# Designing a nanobody against a Geodermatophilus DUF4352 protein

The target, a DUF4352 domain-containing protein from Geodermatophilus (possibly just one domain): MGDYQVSVDAVQLDGNAAVAAANEFNEAPTGQHVIAQLTVTYTGAEEGTPGWDLSAVFHGTDARQYSDADCMTALADDAMEAPTLNPGGSDTFQFCMDVPPSAIPGGQLSVEPTMSFEDERVYYAVQ

The starting nanobody: QVKLQESGGGLVQPGGSLRLSCASSVPVYTFYVSGWYRQAPGKQRELVAGIIYNGRTDYADSVKGRFTISRDDAKNTVFLQMNSLTTEDTAVYYCNALVKVNGKKVEYWGQGTQVTVSS

A model of the two together, with the target as the first chain:
Amino acid sequence: MGDYQVSVDAVQLDGNAAVAAANEFNEAPTGQHVIAQLTVTYTGAEEGTPGWDLSAVFHGTDARQYSDADCMTALADDAMEAPTLNPGGSDTFQFCMDVPPSAIPGGQLSVEPTMSFEDERVYYAVQ
Amino acid sequence: QVKLQESGGGLVQPGGSLRLSCASSVPVYTFYVSGWYRQAPGKQRELVAGIIYNGRTDYADSVKGRFTISRDDAKNTVFLQMNSLTTEDTAVYYCNALVKVNGKKVEYWGQGTQVTVSS
Repeated sequence: MGDYQVSVDAVQLDGNAAVAAANEFNEAPTGQHVIAQLTVTYTGAEEGTPGWDLSAVFHGTDARQYSDADCMTALADDAMEAPTLNPGGSDTFQFCMDVPPSAIPGGQLSVEPTMSFEDERVYYAVQ
Repeated sequence: QVKLQESGGGLVQPGGSLRLSCASSVPVYTFYVSGWYRQAPGKQRELVAGIIYNGRTDYADSVKGRFTISRDDAKNTVFLQMNSLTTEDTAVYYCNALVKVNGKKVEYWGQGTQVTVSS
């Protein structure tokens, strides 16, 4: 997956309460927050900023894609606050997606490099 | 609100050169990632060149050695120098940027500029 090994540790399909608790200034979602927790290891040669270098997408059963870039919240372990990693460094952080509740059952999560010159999208099971 | 505006497209013969400009309404040094995408008729939009905040650049294999992306903080502009153009480079070229807004990454797109390579 680009310069990363990626493990999806958990997917919370009903994350609204957790997002509201994480920061008092978080706004309610247009739909429902889906929170993916990732553990990543940087495998590149120089340095990595995994919250920027990776993107998460929820693929709804409505045939639409819901990107982490469209979710305007501050999470408890927010991907945008993940540290810069040296080669071999690891970190755990969260992405959110704002998905219509009706599109969530049967949907899929994918992770891909943000700067992707080839299709490197990897799909992960959701509960 | 960030606004991106491309310019410099046009008609050019094979082997020719063009320089695309992406003017930004905010300082380009605030961009985490900026880049150039292109979309030919009937094809998916593809990334051709990117530059990140620390100045590192990368390119699609099809343009390596011919295209150069650069960022000019004084002019608030991201450039794409395109040399040795071929008909396969014909497309609408879009400027793109990722910026941190309120703790989240936000993606901005320009409206596009047409590049046509034809003899």

Numbering runs sequentially along each chain, without an antibody scheme. Every structure and binding outcome here comes from computation, not experiment.

The target site mixes acidic residues with hydrophobic ones, including Trp52 in a helix and Met72, Met115 and Phe117 in loops. The nanobody's CDR3 loop covers Trp52 and Met72, CDR1 reaches Trp52 and Met115, and CDR2 and the framework meet Met115 and Phe117. Each variant is built on and compared with the reference, the best design so far.

## V33E+K104F+K105H

Problem: What happens when CDR1 gains an acid and two CDR3 lysines become aromatic?

Solution: Predicted affinity falls sharply. Binder Val33 packs against target Met115, while Lys104 and Lys105 form salt bridges with target Asp78 and Asp68. The variant cannot be placed reliably, so lost charge pairing is only one possible cause.

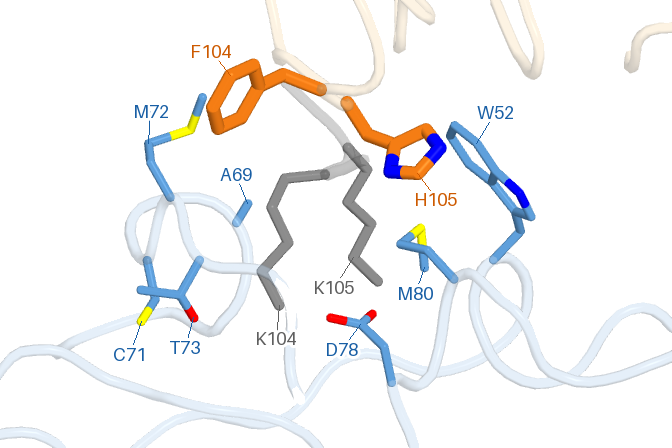
K105H and K104F overlaid on the reference pose near target Trp52, Met72 and Asp78, with old side chains gray, new ones orange and target residues blue. The close-ups each come from a single predicted structure, whose polar contacts are dashed; some don't hold up in repeat predictions, and the text doesn't count them.

## L98M+V101W+K104L

Problem: Does a more hydrophobic CDR3 help?

Solution: This variant underperforms in silico. In the reference, Leu98 rests on target Trp52, Val101 grazes target Met72 and Lys104 packs against it. Tryptophan may crowd that edge, but no dependable pose confirms this.

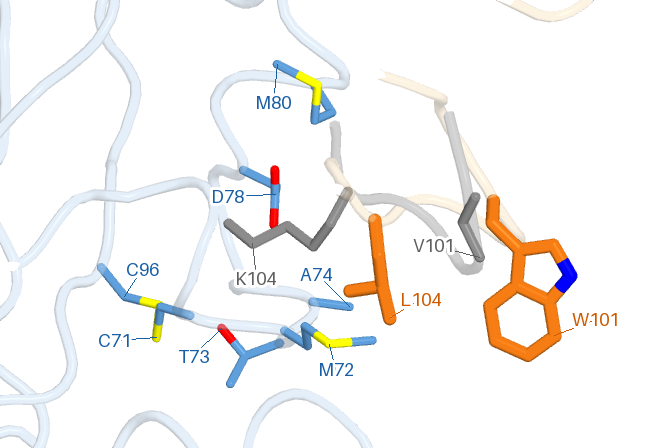
K104L and V101W near target Met72, Thr73 and Asp78.

## D58E+K104R

Problem: What about longer side chains with the same charges?

Solution: Predicted affinity falls. Binder Asp58 lies against target Phe117, and Lys104 against target Met72 and Thr73. The new contacts are uncertain, but shape seems to matter beyond charge.

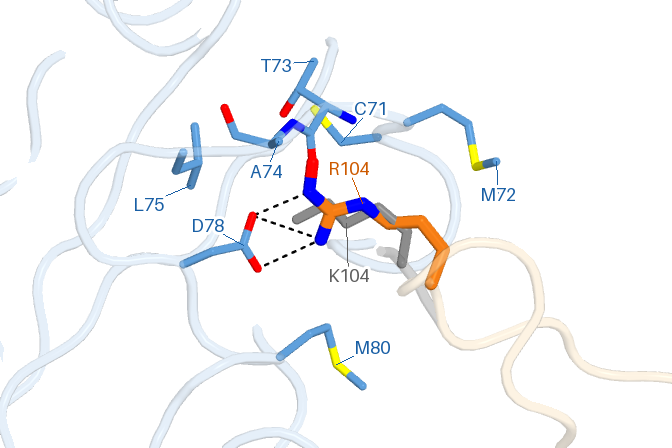
K104R beside target Met72, Thr73 and Asp78.

## D58F+K100Y

Problem: How do new aromatic rings in CDR2 and CDR3 fare?

Solution: By the model, binding becomes far less likely. The original side chains touch target Phe117 and Trp52, respectively. Rings could in principle stack there, yet no convincing pose emerges.

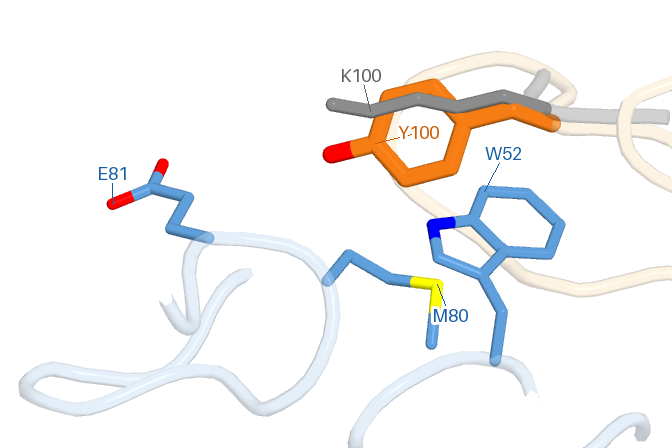
K100Y near target Trp52, Met80 and Glu81.

## N54D+K100R

Problem: What follows from aspartate in CDR2 and arginine in CDR3?

Solution: The pair underperforms in silico. Binder Asn54 brushes target Glu47, and Lys100 leans on target Trp52. Aspartate might repel that glutamate, though the variant's placement is unresolved.

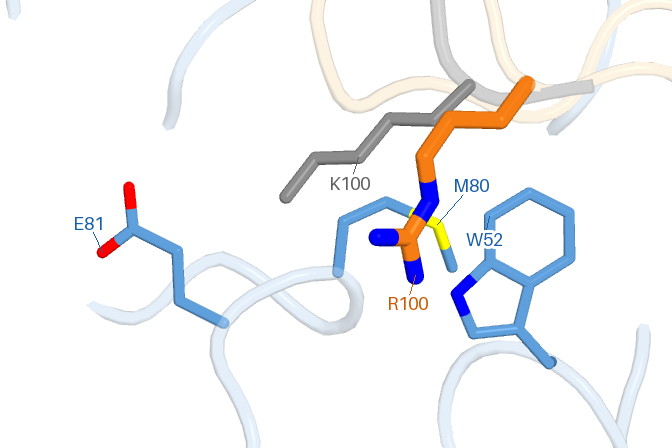
K100R near target Trp52, Met80 and Glu81.

## Y53N+V99Y

Problem: What if CDR2 loses a tyrosine and CDR3 gains one?

Solution: Predicted affinity drops. Binder Tyr53 hydrogen-bonds to target Glu47, while Val99 hardly reaches target Trp52. Asparagine may be too short to keep the bond, but there is no reliable pose to check.

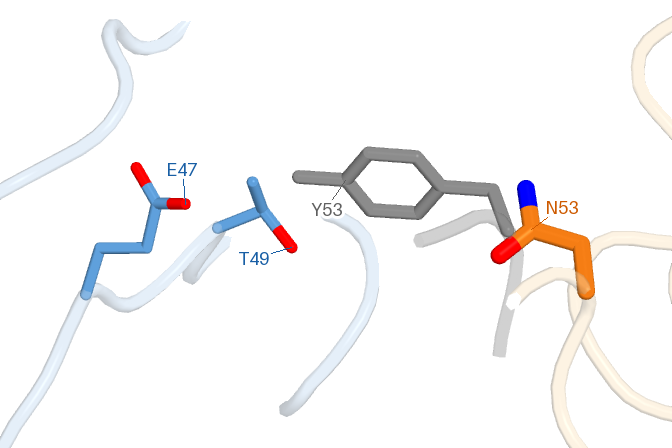
Y53N beside target Glu47 and Thr49.

## K104I+V106A

Problem: How does CDR3 respond to isoleucine and alanine?

Solution: Predicted affinity rises, and this becomes the reference. Binder Ile104 gives up the salt bridge to target Asp78 but keeps the packing on target Met72 and Thr73, and Ala106 still meets that methionine. Compact nonpolar groups may suit this patch, though neither mutation can be credited alone.

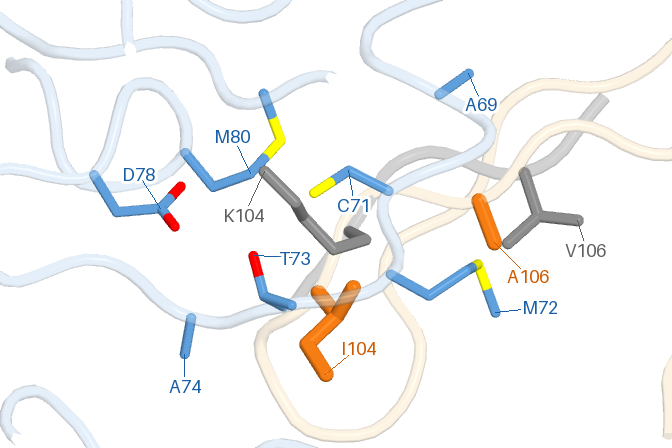
K104I and V106A near target Met72, Thr73 and Asp78.

## R56Y+D58F

Problem: Can rings replace two charges in CDR2?

Solution: The variant underperforms badly in silico. Binder Arg56 skims target Glu46, and Asp58 contacts target Phe117. Both variants containing Phe58 lack a trustworthy pose, hinting that bulk fits poorly there.

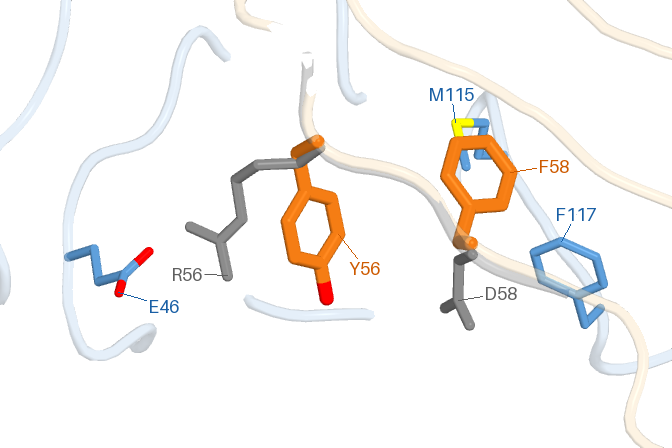
D58F and R56Y overlaid on the reference pose near target Glu46, Met115 and Phe117.

## G50A+L98G

Problem: What if CDR2 gains a methyl group while CDR3 loses a side chain?

Solution: Predicted affinity falls steeply. Binder Gly50 lightly touches target Met115 and Phe117, while Leu98 packs against target Trp52 and Thr114. Glycine presumably forfeits that packing, although the new arrangement is unclear.

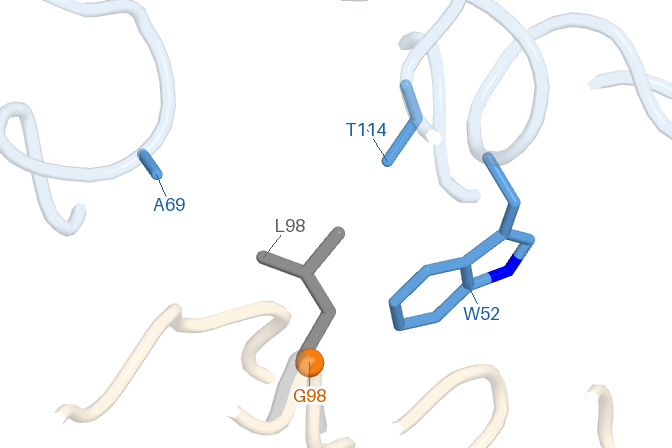
L98G overlaid on the reference pose near target Trp52, Ala69 and Thr114.

## V33L+V99L+K100A

Problem: What comes of enlarging two valines and trimming a lysine?

Solution: The model finds binding more likely, and all three mutations carry forward. Binder Leu33 reaches target Thr114 as well as Met115, while position 99 still only grazes target Trp52. Binder Ala100 stays against that tryptophan but loses lysine's hydrogen bond to the target Met80 backbone and salt bridge to Glu81. Broader packing may outweigh those losses.

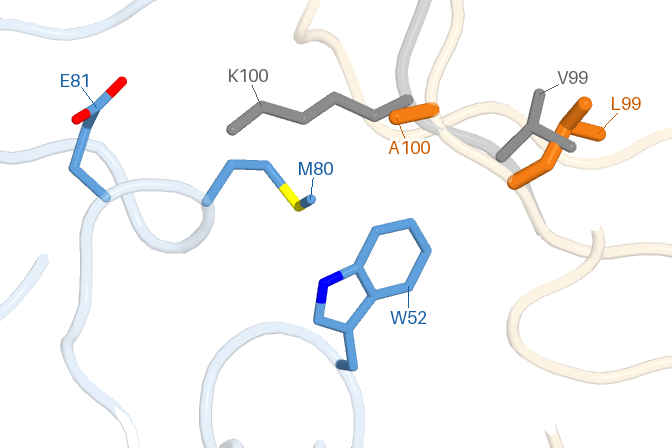
K100A and V99L near target Trp52, Met80 and Glu81.

## A100L+I104K

Problem: Does leucine at 100 work with lysine restored at 104?

Solution: The combination underperforms in silico. Binder Leu100 still meets target Trp52, and Lys104 bonds to target Asp78 and the Thr73 backbone. However, binder Leu33 and Ala106 lose their packing on target Met115 and Met72, which the polar gains apparently cannot offset.

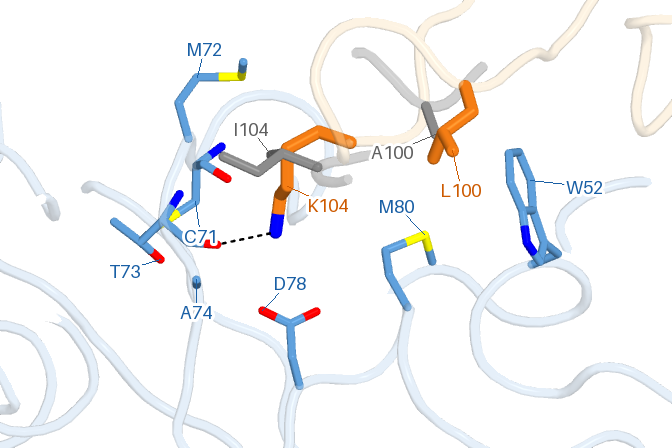
I104K and A100L near target Trp52, Thr73 and Asp78.

## L98Y+A100W

Problem: How do two large aromatics in CDR3 perform?

Solution: Predicted affinity falls a long way. Both positions keep contact with target Trp52, and Tyr98 adds target Thr114. Elsewhere, binder Ile52 and Ala106 stop packing on target Met115 and Met72, suggesting that the rings disturb the wider fit.

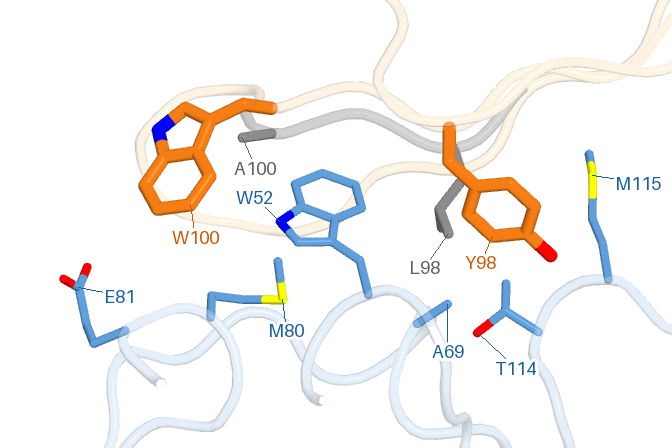
L98Y and A100W around target Trp52 and Thr114.

## Y32I+L99Y

Problem: What if CDR1 gives up a tyrosine and CDR3 acquires one?

Solution: Binding is much less likely, by the model. Binder Tyr32 hydrogen-bonds to target Thr49 and Asp53 and rests on Trp52, which binder Leu99 merely brushes. Isoleucine's side chain cannot make those bonds, a plausible cost, though the pose is undetermined.

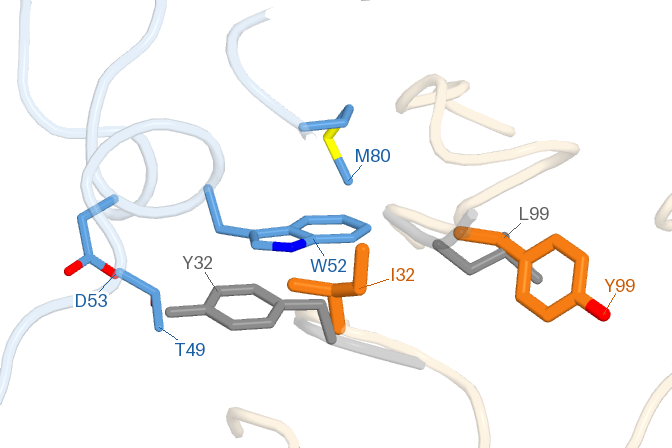
Y32I and L99Y overlaid on the reference pose near target Thr49, Trp52 and Asp53.

## S34G+D58G

Problem: What do glycines in CDR1 and CDR2 do?

Solution: This variant outperforms the reference in silico and replaces it. Binder position 34 has no stable target contact before or after, and Gly58 only skims target Met115 and Phe117, giving up aspartate's packing. Binder Tyr32 trades its hydrogen bond to target Thr49 for packing on Thr114. The loops may settle differently, but the contacts do not clearly explain the gain.

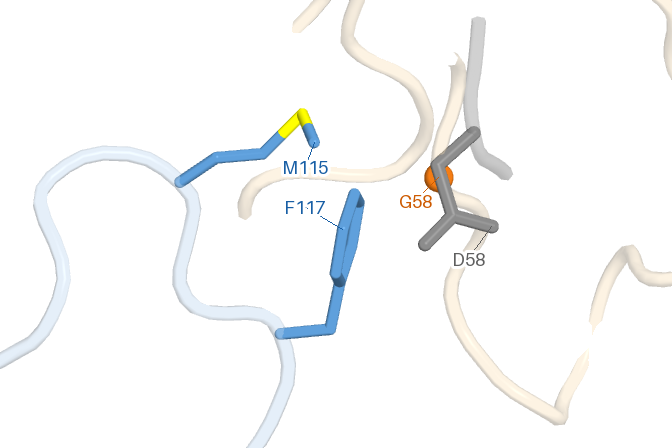
D58G beside target Met115 and Phe117.

## L33V+N54D

Problem: What happens when valine returns to CDR1 and CDR2 gains an acid?

Solution: Predicted affinity declines. Binder Val33 scarcely reaches target Met115, where leucine packs, and Tyr32 loses its packing on target Thr114. Binder position 54 makes no lasting contact either way, so the shorter side chain at 33 seems the likelier cause.

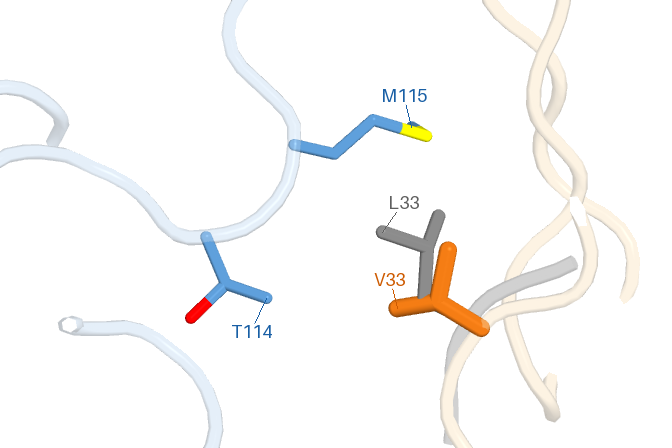
L33V beside target Thr114 and Met115.

## I52L+A100G+I104K

Problem: How does leucine in CDR2 combine with glycine and lysine in CDR3?

Solution: The model rates binding less likely. Binder Leu52 keeps target Met115, and Lys104 contacts target Thr73 as well as Met72. But Gly100 hardly touches target Trp52, and Ala106 no longer packs on target Met72, so thinner hydrophobic contact may be responsible.

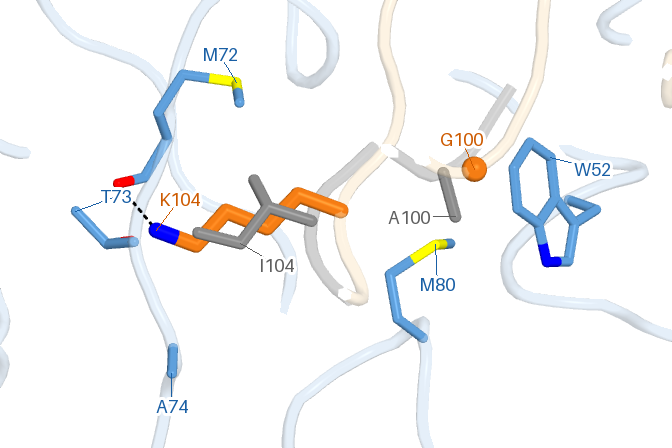
I104K and A100G near target Trp52, Met72 and Thr73.

## V33L+S34G+D58G+V99L+K100A+K104I+V106A

The best design overall carries these seven mutations: QVKLQESGGGLVQPGGSLRLSCASSVPVYTFYLGGWYRQAPGKQRELVAGIIYNGRTGYADSVKGRFTISRDDAKNTVFLQMNSLTTEDTAVYYCNALLAVNGIKAEYWGQGTQVTVSS

It far outperforms the starting nanobody in silico, and its interface is predicted with moderate confidence.

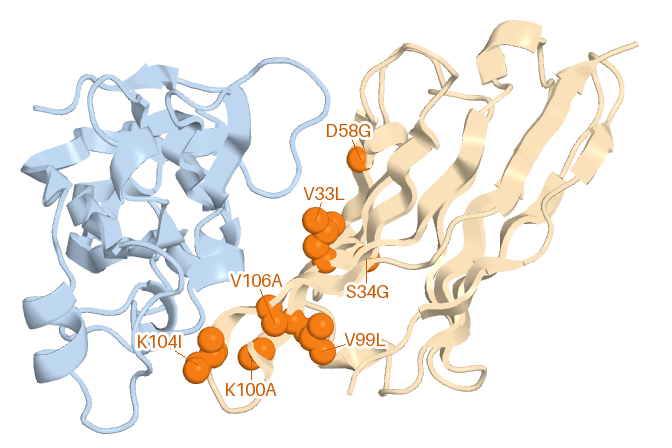
The final complex, with the target pale blue, the binder pale orange and mutated side chains as orange spheres.

## What this target wants

The predictions favor closely fitted hydrophobic contact. Binder Leu33, Leu47 and Ile52 cover target Met115, with Leu47 also on target Phe117. Binder Leu98 and a small Ala100 meet target Trp52, while Ile104 and Ala106 meet target Met72.

They also favor keeping two polar anchors, though neither is tested alone. Binder Tyr32 combines ring packing with a hydrogen bond to target Asp53, and Lys105 bonds to target Asp68 and the Gly51 backbone.

Glycines at binder positions 34 and 58 are favored as a pair. The model disfavors combinations that put aromatics at 58 or 98–100, strip 98 or 100 to glycine, or regain a salt bridge at 104 while losing methionine packing.